# Exploring a minibinder's interface with FliS

The target is the flagellar protein FliS from Veillonellaceae.

Target sequence: MTGQLQRNRSVSKDTERRKAMNTMYDAVMKMEQLLGVYERLIDDLAGYMKENGIDYTNDDSVHPAIMLYSEAGRIYSRLLRTRKMEDLLRMEGEYNLMNGMVNEMKAGAWANLSGEDVSRKVM

Starting binder sequence: MDKKTVEKLKDEVMKQFLEAIASGDPEAVARFKGGLGLARVVEKLKELEELIDESKNMTDPKERRKIRKRWSEIWDELFEVVEKVLEELLD

Backbone model:
């Protein structure tokens, strides 16, 4: 009796600590996952702009790729301070939307949009 | 106080501590009573806050890699210290 109760208490304490650490670990793992996908998206946009002769440093250019690139960078910074799983899941949804916008832009679906229309979509 | 009430109090303290860490506010963590371990958690959260305040050009891959590497290092250190604090809180 006594040994079984002590083992059960010890297992319960270890389980509680492990559960708490797993909760924090799961959030950090999600943060790392999202940071990774945004890193790839930003780099993909940089490559696209280079391949298509789009100069993101030219203040006179309002190309959609430049706007998506800049917005992805701002989201990355916000992600660095985002720690709650519910917020991270919302930001995962934001990634899916932005990735879709990048694919539409690359496919030419935005060719006839004004700069104002592009800004409304991205921001 | 009976055993179930003590365990519920420990669970609540643990949830509040993790919530304080998740808030990103070192002062929220500093409100918990603790020894050297808690002070180290607060220190790491302040280091993280300072790093994030320096994160300005995340489209630049060199700056991004530098910030991300330090971010990961701080979180690794934070995991180690938090685990020790949780052992003390649950004892």
């Amino acid at each position: 009796m006594t040994g079984q109760l002590q083992r059960n208490r010890s297992v319960s304490k270890d389980t509680e600590r492990r559960k708490a650490m797993n909760t924090m670990y799961d959030a950090v793992m999600k943060m790392e996952q999202l940071l990774g996908v945004y890193e790839r998206l930003i780099d993909d946009l940089a490559g696209y702009m280079k391949e298509n002769g789009i100069d993101y440093t030219n203040d006179d250019s309002v190309h959609p790729a430049i706007m998506l690139y800049s917005e992805a960078g701002r989201i990355y910074s916000r992600l660095l301070r985002t720690r709650k799983m519910e917020d991270l899941l919302r930001m995962e949804g934001e990634y899916n939307l932005m990735n879709g916008m990048v694919n539409e832009m690359k496919a030419g679906a935005w060719a006839n949009l004004s700069g104002e229309d592009v800004s409304r979509k991205v921001m | 106080m009976d055993k179930k009430t003590v365990e519920k109090l420990k669970d609540e303290v643990m949830k509040q501590f993790l919530e304080a860490i998740a808030s990103g506010d070192p002062e929220a963590v500093a409100r918990f009573k603790g020894g050297l371990g808690l002070a180290r958690v607060v220190e790491k959260l302040k280091e993280l806050e300072e790093l994030i305040d320096e994160s300005k050009n995340m489209t630049d891959p060199k700056e991004r890699r530098k910030i991300r590497k330090r971010w990961s290092e701080i979180w690794d250190e934070l995991f180690e210290v938090v685990e020790k604090v949780l052992e003390e809180l649950l004892d």

All structures and binding changes here are computed predictions, not laboratory observations.

## The helical face and its neighboring loop

Is there any binding penalty from the binder swaps I21→R and R68→H? In the starting design, our baseline, I21 grazes target R83, while R68 rests on target L35 and forms a salt bridge with target E39.

Prediction: Yes, a large one. The variant has no reliable docked arrangement. Shorter, mostly neutral histidine may lose the salt bridge, and the new arginine may repel target R83.

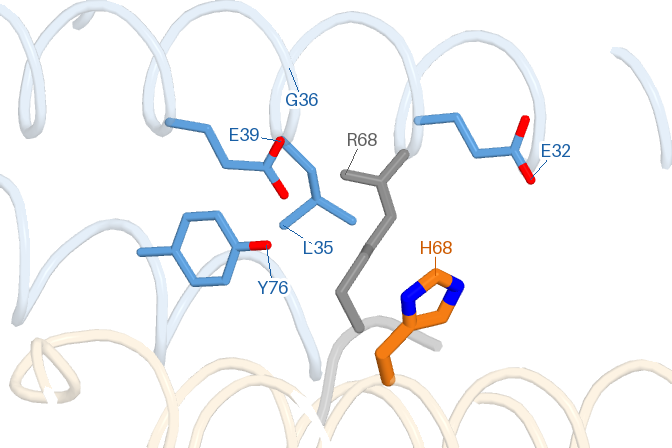
R68→H overlaid on the baseline pose, with the old side chain gray, the new one orange, and target residues including L35 and E39 blue. In every panel, a dashed line is a polar contact in that particular model; some don't hold up in repeat predictions, and the text doesn't count them.

Is binding lost with K3→E and R64→F? K3 has no stable partner, while R64 lies against target E39 and Y76 and pairs with target D43.

Prediction: No, it's roughly preserved. F64 keeps those neighbors and adds target I42, suggesting that aromatic packing can stand in for the charge pair. The baseline stays.

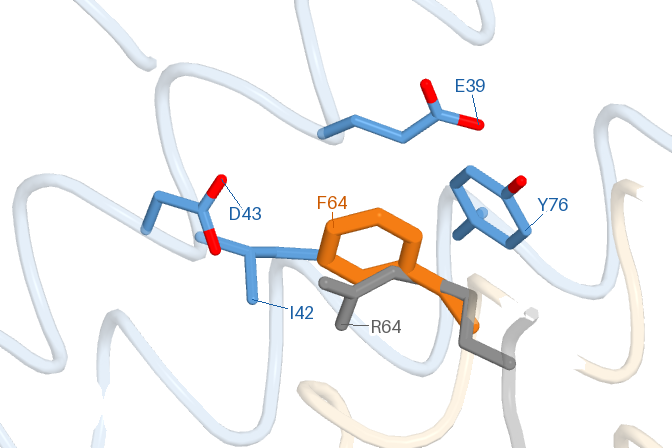
R64→F beside target E39, I42, D43 and Y76.

How should K3→E, L18→V and I52→T compare with the baseline? K3 is unengaged, L18 touches target A20, and I52, on helix 3, meets target L80 and R81.

Prediction: Binding is likely impaired. V18 and T52 keep those partners, but binder D53 loses its salt bridge to target R81 and the nearby loop sheds some packing. Similar losses are tolerated in the previous variant, so the contacts leave this unexplained.

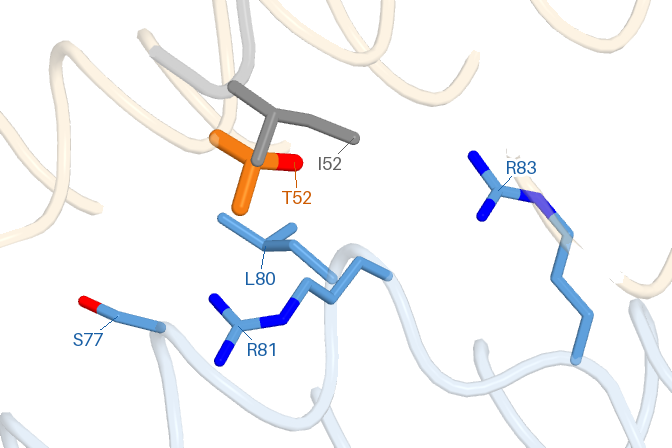
I52→T beside target S77, L80 and R81.

What's the binding outcome of D11→V and M58→Q? D11 sits near the like-charged target E16, and loop residue M58 covers target G73 and Y76.

Prediction: A steep reduction. No trustworthy pose emerges. Making the loop more polar may cost more than relieving the repulsion gains, though neither swap is tested alone.

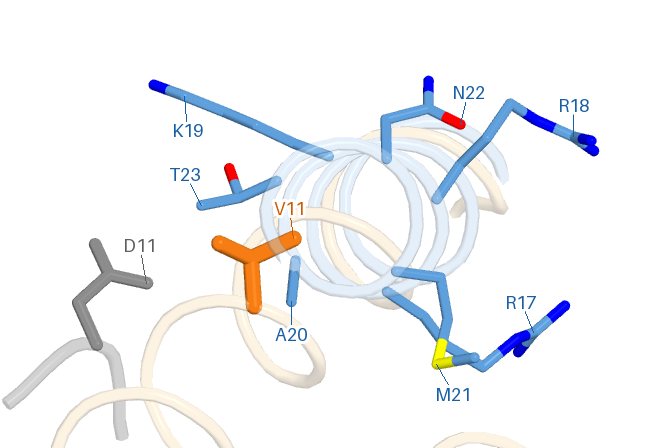
D11→V overlaid on the baseline pose, near target R17, A20 and M21.

## Helix 4 opposite target L35, E39 and Y76

Do S55→A and W71→A carry a binding penalty? S55 skims target S77 and L80. W71 nestles among target M31, E32, L35 and L80, hydrogen bonding to that last residue's backbone.

Prediction: Yes, a heavy one. The binder cannot be placed with confidence. Alanine offers neither tryptophan's broad ring nor its side-chain hydrogen bond, a plausible cause.

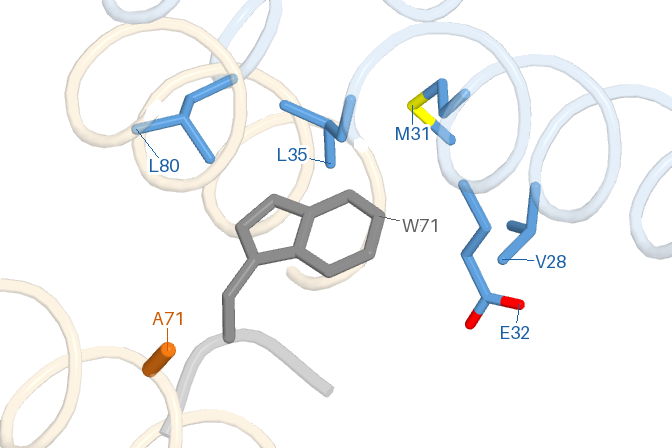
W71→A overlaid on the baseline pose, among target M31, E32, L35 and L80.

Does binding suffer with L48→E, R68→D and E83→Y? L48 brushes target R83, R68 pairs with target E39, and binder E83 leans on target M21.

Prediction: Yes, it declines sharply. The pose becomes uncertain. Aspartate at 68 would face the acidic target E39, probably turning attraction into repulsion, although the other swaps may contribute.

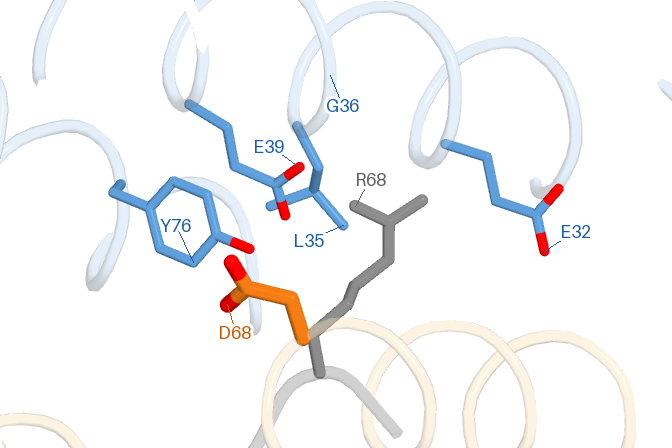
R68→D overlaid on the baseline pose, near target E32, L35 and E39.

What should we expect from K3→I, R64→K and L90→F? K3 has no lasting contact, R64 engages target E39, D43 and Y76, and L90 rests on target E16 and R17.

Prediction: Binding likely falls far below the baseline. K64 contacts target Y76 but lacks the salt bridge, F90 only grazes target R17, and the binder's loop loses packing. Loosening at both ends of helix 4 may be responsible; keeping a charge does not guarantee keeping its partner.

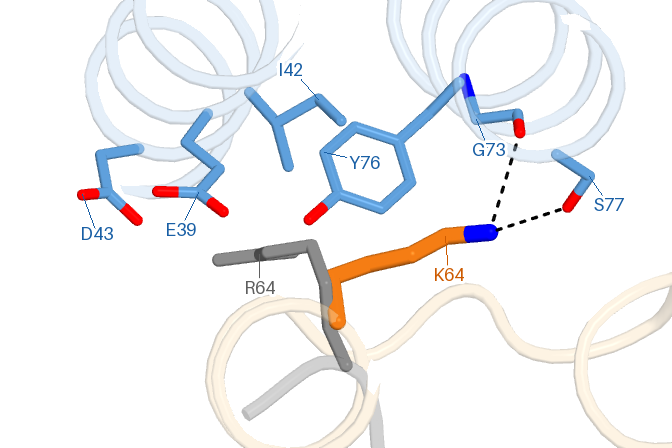
R64→K beside target E39, D43 and Y76.

What happens to binding with D11→K, I21→Y and W71→F? D11 is near target E16, I21 brushes target R83, and W71 spans target M31 and L80.

Prediction: A large reduction. There is no dependable pose to inspect. Phenylalanine is aromatic but smaller, and cannot donate tryptophan's hydrogen bond, which may matter alongside the helix 1 swaps.

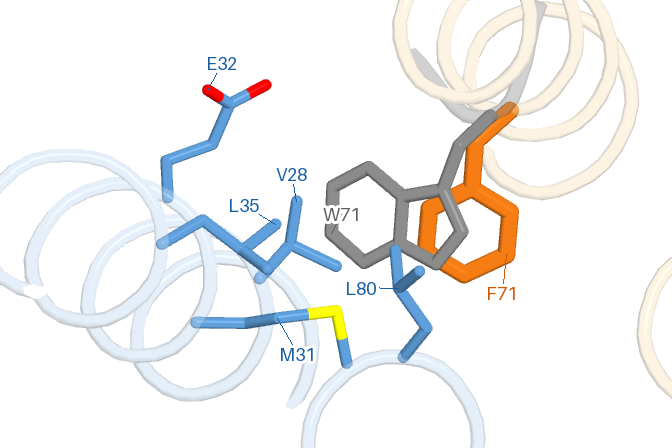
W71→F among target M31, L35 and L80.

Any binding cost from R68→Y and S72→F? R68 contacts target L35 and E39, while S72 just reaches target E32.

Prediction: Yes, a severe one. Docking is unresolved. Tyrosine gives up the positive charge, and two new rings a helical turn apart could crowd the interface.

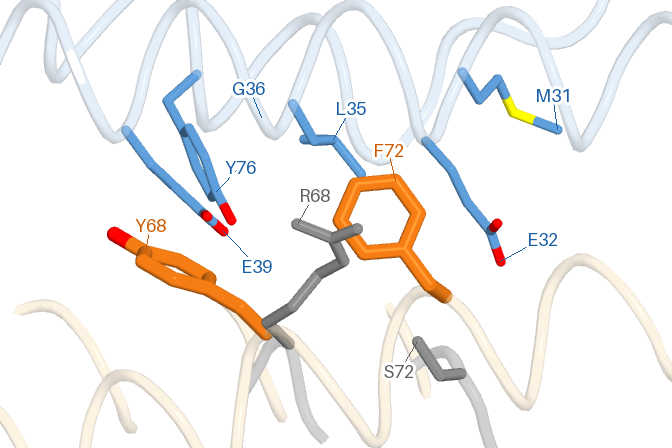
R68→Y and S72→F overlaid on the baseline pose, near target E32, L35 and E39.

Is binding lost with S55→Q, T59→V and W71→E? S55 skims target S77 and L80. T59 touches target I42 and Y69, with a backbone hydrogen bond to the latter, and W71 covers the patch around target L35.

Prediction: Yes, it drops steeply. No convincing complex results. Burying glutamate among methionine and leucine side chains is probably costly, though the swaps cannot be separated.

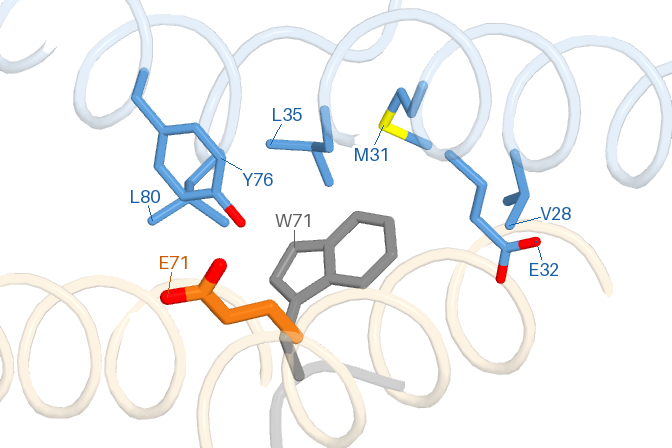
W71→E overlaid on the baseline pose, among target M31, L35 and L80.

How should E7→R, R64→Y and S72→G fare against the baseline? E7 has no regular partner, R64 meets target E39, D43 and Y76, and S72 grazes target E32.

Prediction: Binding is likely comparable. Y64 lies against target I42, G73 and Y76, with a backbone hydrogen bond to Y76, while R7 and G72 are unengaged. A ring again seems acceptable at 64, but the starting design remains the baseline.

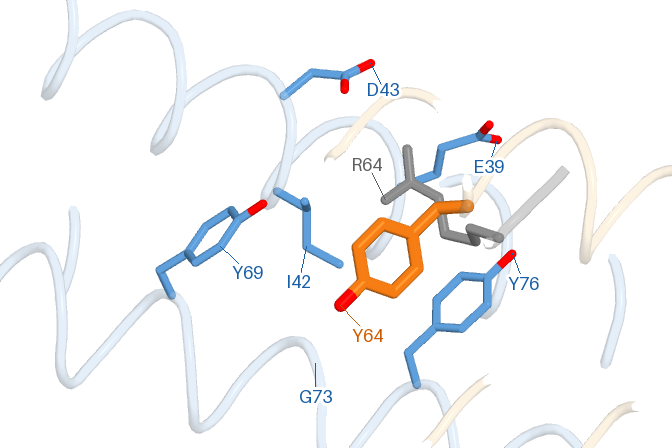
R64→Y beside target I42, G73 and Y76.

What's the binding outcome of L48→M, R68→Y and L86→A? L48 lightly touches target R83, R68 bridges to target E39, and L86 rests on target M21.

Prediction: A major reduction. The binder's placement is unclear. Losing the arginine is again a suspect, and alanine at 86 may leave a packing gap.

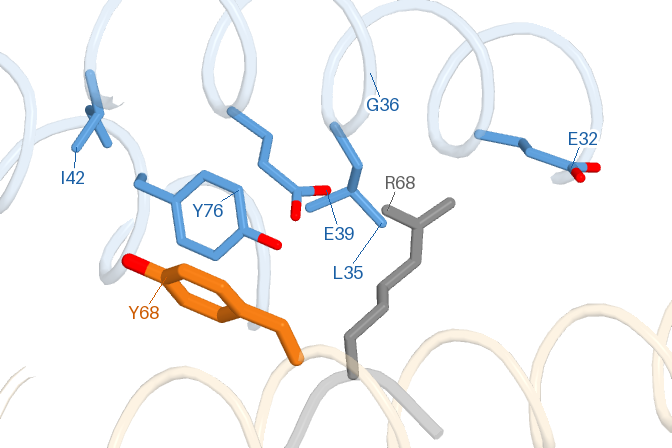
R68→Y near target L35, E39 and Y76.

## Around target V28, R81 and R83

Any binding penalty from M14→I, A22→L and I52→S? M14 sits on target A20, A22 skims target R83 and K84, and I52 presses against target L80 and R81.

Prediction: None; it's a gain, and this variant becomes the baseline. L22 reaches target A27 and forms a backbone-to-backbone hydrogen bond with target K84. S52 hydrogen bonds to target R81 and the backbone of target S77, while I14 only brushes target A20. Binder I21, L45 and E49 also gain contacts around target R81 and R83. A larger side chain at 22 and a small polar one at 52 may together seat this edge more closely.

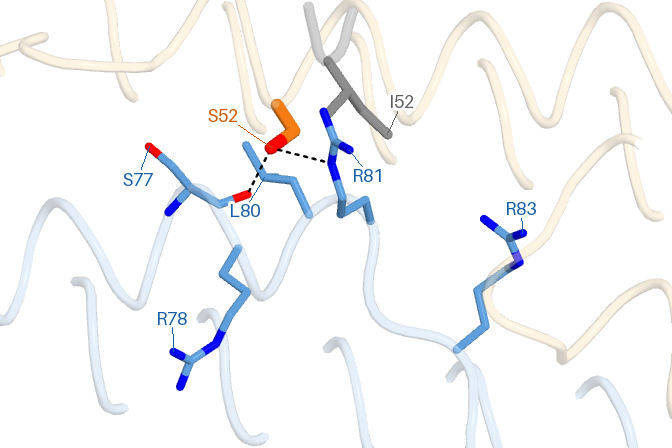
I52→S beside target S77, L80 and R81.

Does binding fall with R68→F, W75→L and D91→S? R68 pairs with target E39, W75 spreads across target M24, V28, M31 and R83, and D91 pairs with target K13.

Prediction: Yes, by a wide margin. No reliable pose remains. Removing salt bridges while shrinking a central aromatic side chain probably compounds the damage.

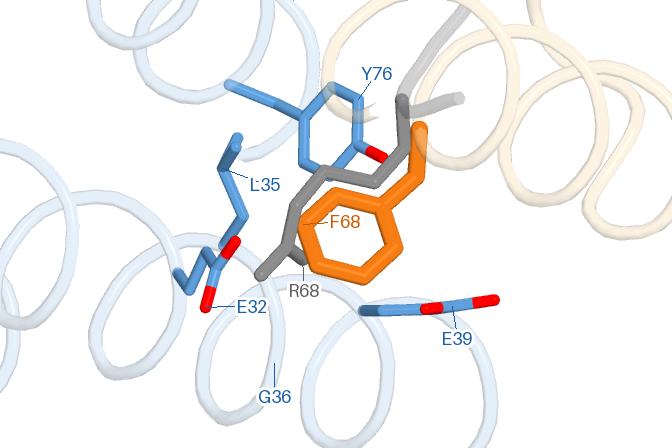
R68→F near target L35, E39 and Y76.

Where should I21→V and W71→A land relative to the baseline? I21 now has a backbone hydrogen bond to target R83, and W71 still contacts target M31, E32, L35 and L80.

Prediction: Binding is likely weaker. A71 retains only target L80, V21 loses steady contact, and binder S52 loses its hydrogen bond to target R81. The missing ring may loosen the adjoining edge as well as its own patch.

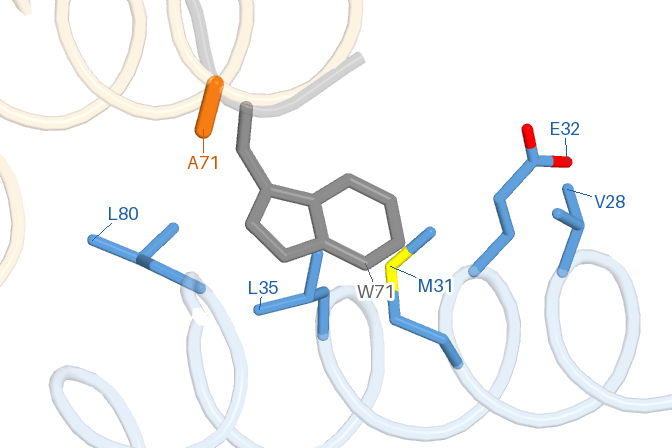
W71→A among target M31, E32, L35 and L80.

What do L45→Q, E49→W and W75→R do to binding? L45 touches target R83, E49 rests against target R81 with a backbone hydrogen bond, and W75 covers target M24, V28, M31 and R83.

Prediction: They reduce it greatly. Q45 hydrogen bonds to target R83, but W49 hardly reaches target R81. R75 keeps target V28 and pairs with target E32, leaving the methionines behind. The new polar contacts apparently cannot repay the lost packing.

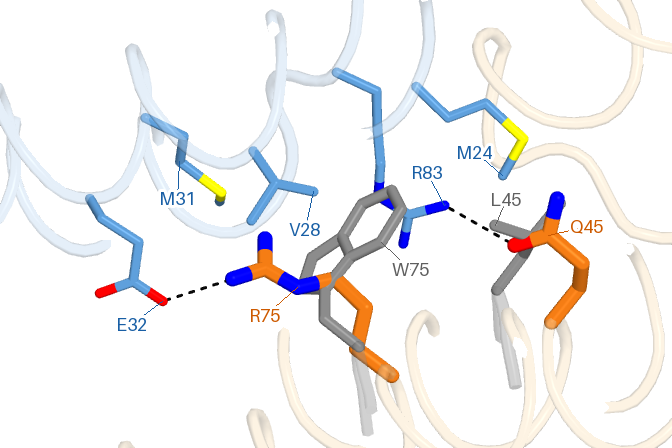
W75→R and L45→Q near target M24, V28, M31, E32 and R83.

## Helix 4 toward target R17, and the S77 edge

Is there a binding cost to L22→I, W75→Y and L86→Y? L22 engages target A27 and K84, W75 spans target M24, V28, M31 and R83, and L86 meets target R17 and M21.

Prediction: Yes, a penalty. I22 touches target K84 but loses the backbone bond and target A27. Y75 keeps only target V28 and M31, while Y86 adds target A20. Thinner contact at 22 and 75 may outweigh that addition.

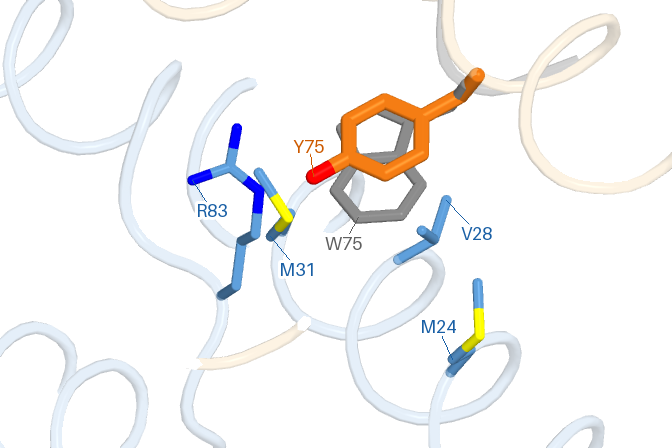
W75→Y near target M24, V28, M31 and R83.

Is binding lost with L86→I and E87→D? L86 lies on target R17 and M21, and E87 both packs and pairs with target R17.

Prediction: No, it's gained, and both swaps join the baseline. I86 keeps the same neighbors, D87 keeps the salt bridge, and binder L22 picks up target T23. A subtly better fit is possible, but such similar contacts offer little explanation.

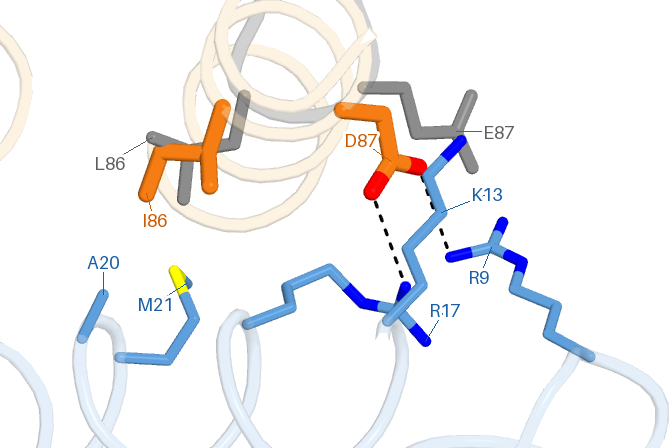
L86→I and E87→D near target K13, R17 and M21.

How should I21→V and S55→A compare with this baseline? I21 makes a backbone hydrogen bond to target R83, and S55 hydrogen bonds to target S77.

Prediction: Binding is likely similar, and neither swap is kept. V21 preserves the backbone bond, and A55 rests against target S77. Each swap accompanies W71→A in an earlier variant, so their tolerance here points to the missing tryptophan in those predicted losses, albeit on different baselines.

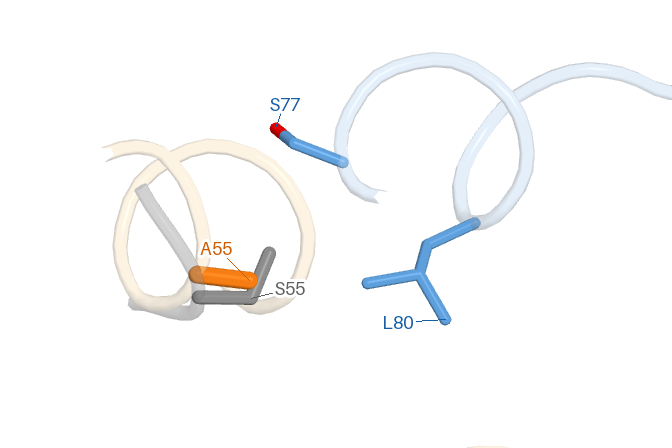
S55→A beside target S77 and L80.

## What FliS wants from a binder

The best design by predicted binding carries M14→I, A22→L, I52→S, L86→I and E87→D, and its interface is modelled with confidence.

Final binder sequence: MDKKTVEKLKDEVIKQFLEAILSGDPEAVARFKGGLGLARVVEKLKELEELSDESKNMTDPKERRKIRKRWSEIWDELFEVVEKVIDELLD

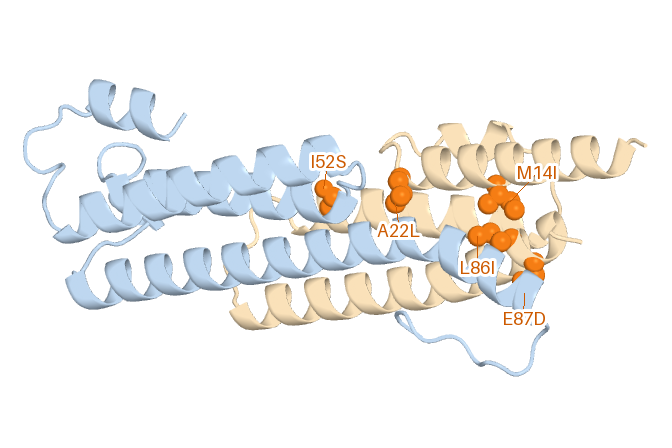
The final complex, with the target pale blue, the binder pale orange, and side chains that differ from the start as orange spheres.

The predictions favor large aromatic side chains at the center of helix 4: W71 against target M31, L35 and L80, and W75 across target M24, V28 and M31. Beside them, they favor R68 paired with target E39. Every variant replacing one of these is predicted to bind less well, though always with other swaps present. Binder F79 and V82 extend the nonpolar face over target M21 and M24, but are untested.

At the edges, the favored combination has leucine at 22 reaching target A27 and serine at 52 bonding to the backbone of target S77. Isoleucine at 86 and aspartate at 87 are favored as a pair beside target R17. Position 64 appears more forgiving, accepting arginine, phenylalanine or tyrosine, although the lysine-containing variant fares poorly.

The predictions argue against shrinking either tryptophan, replacing one with a charged residue, or putting a neutral or acidic side chain at 68.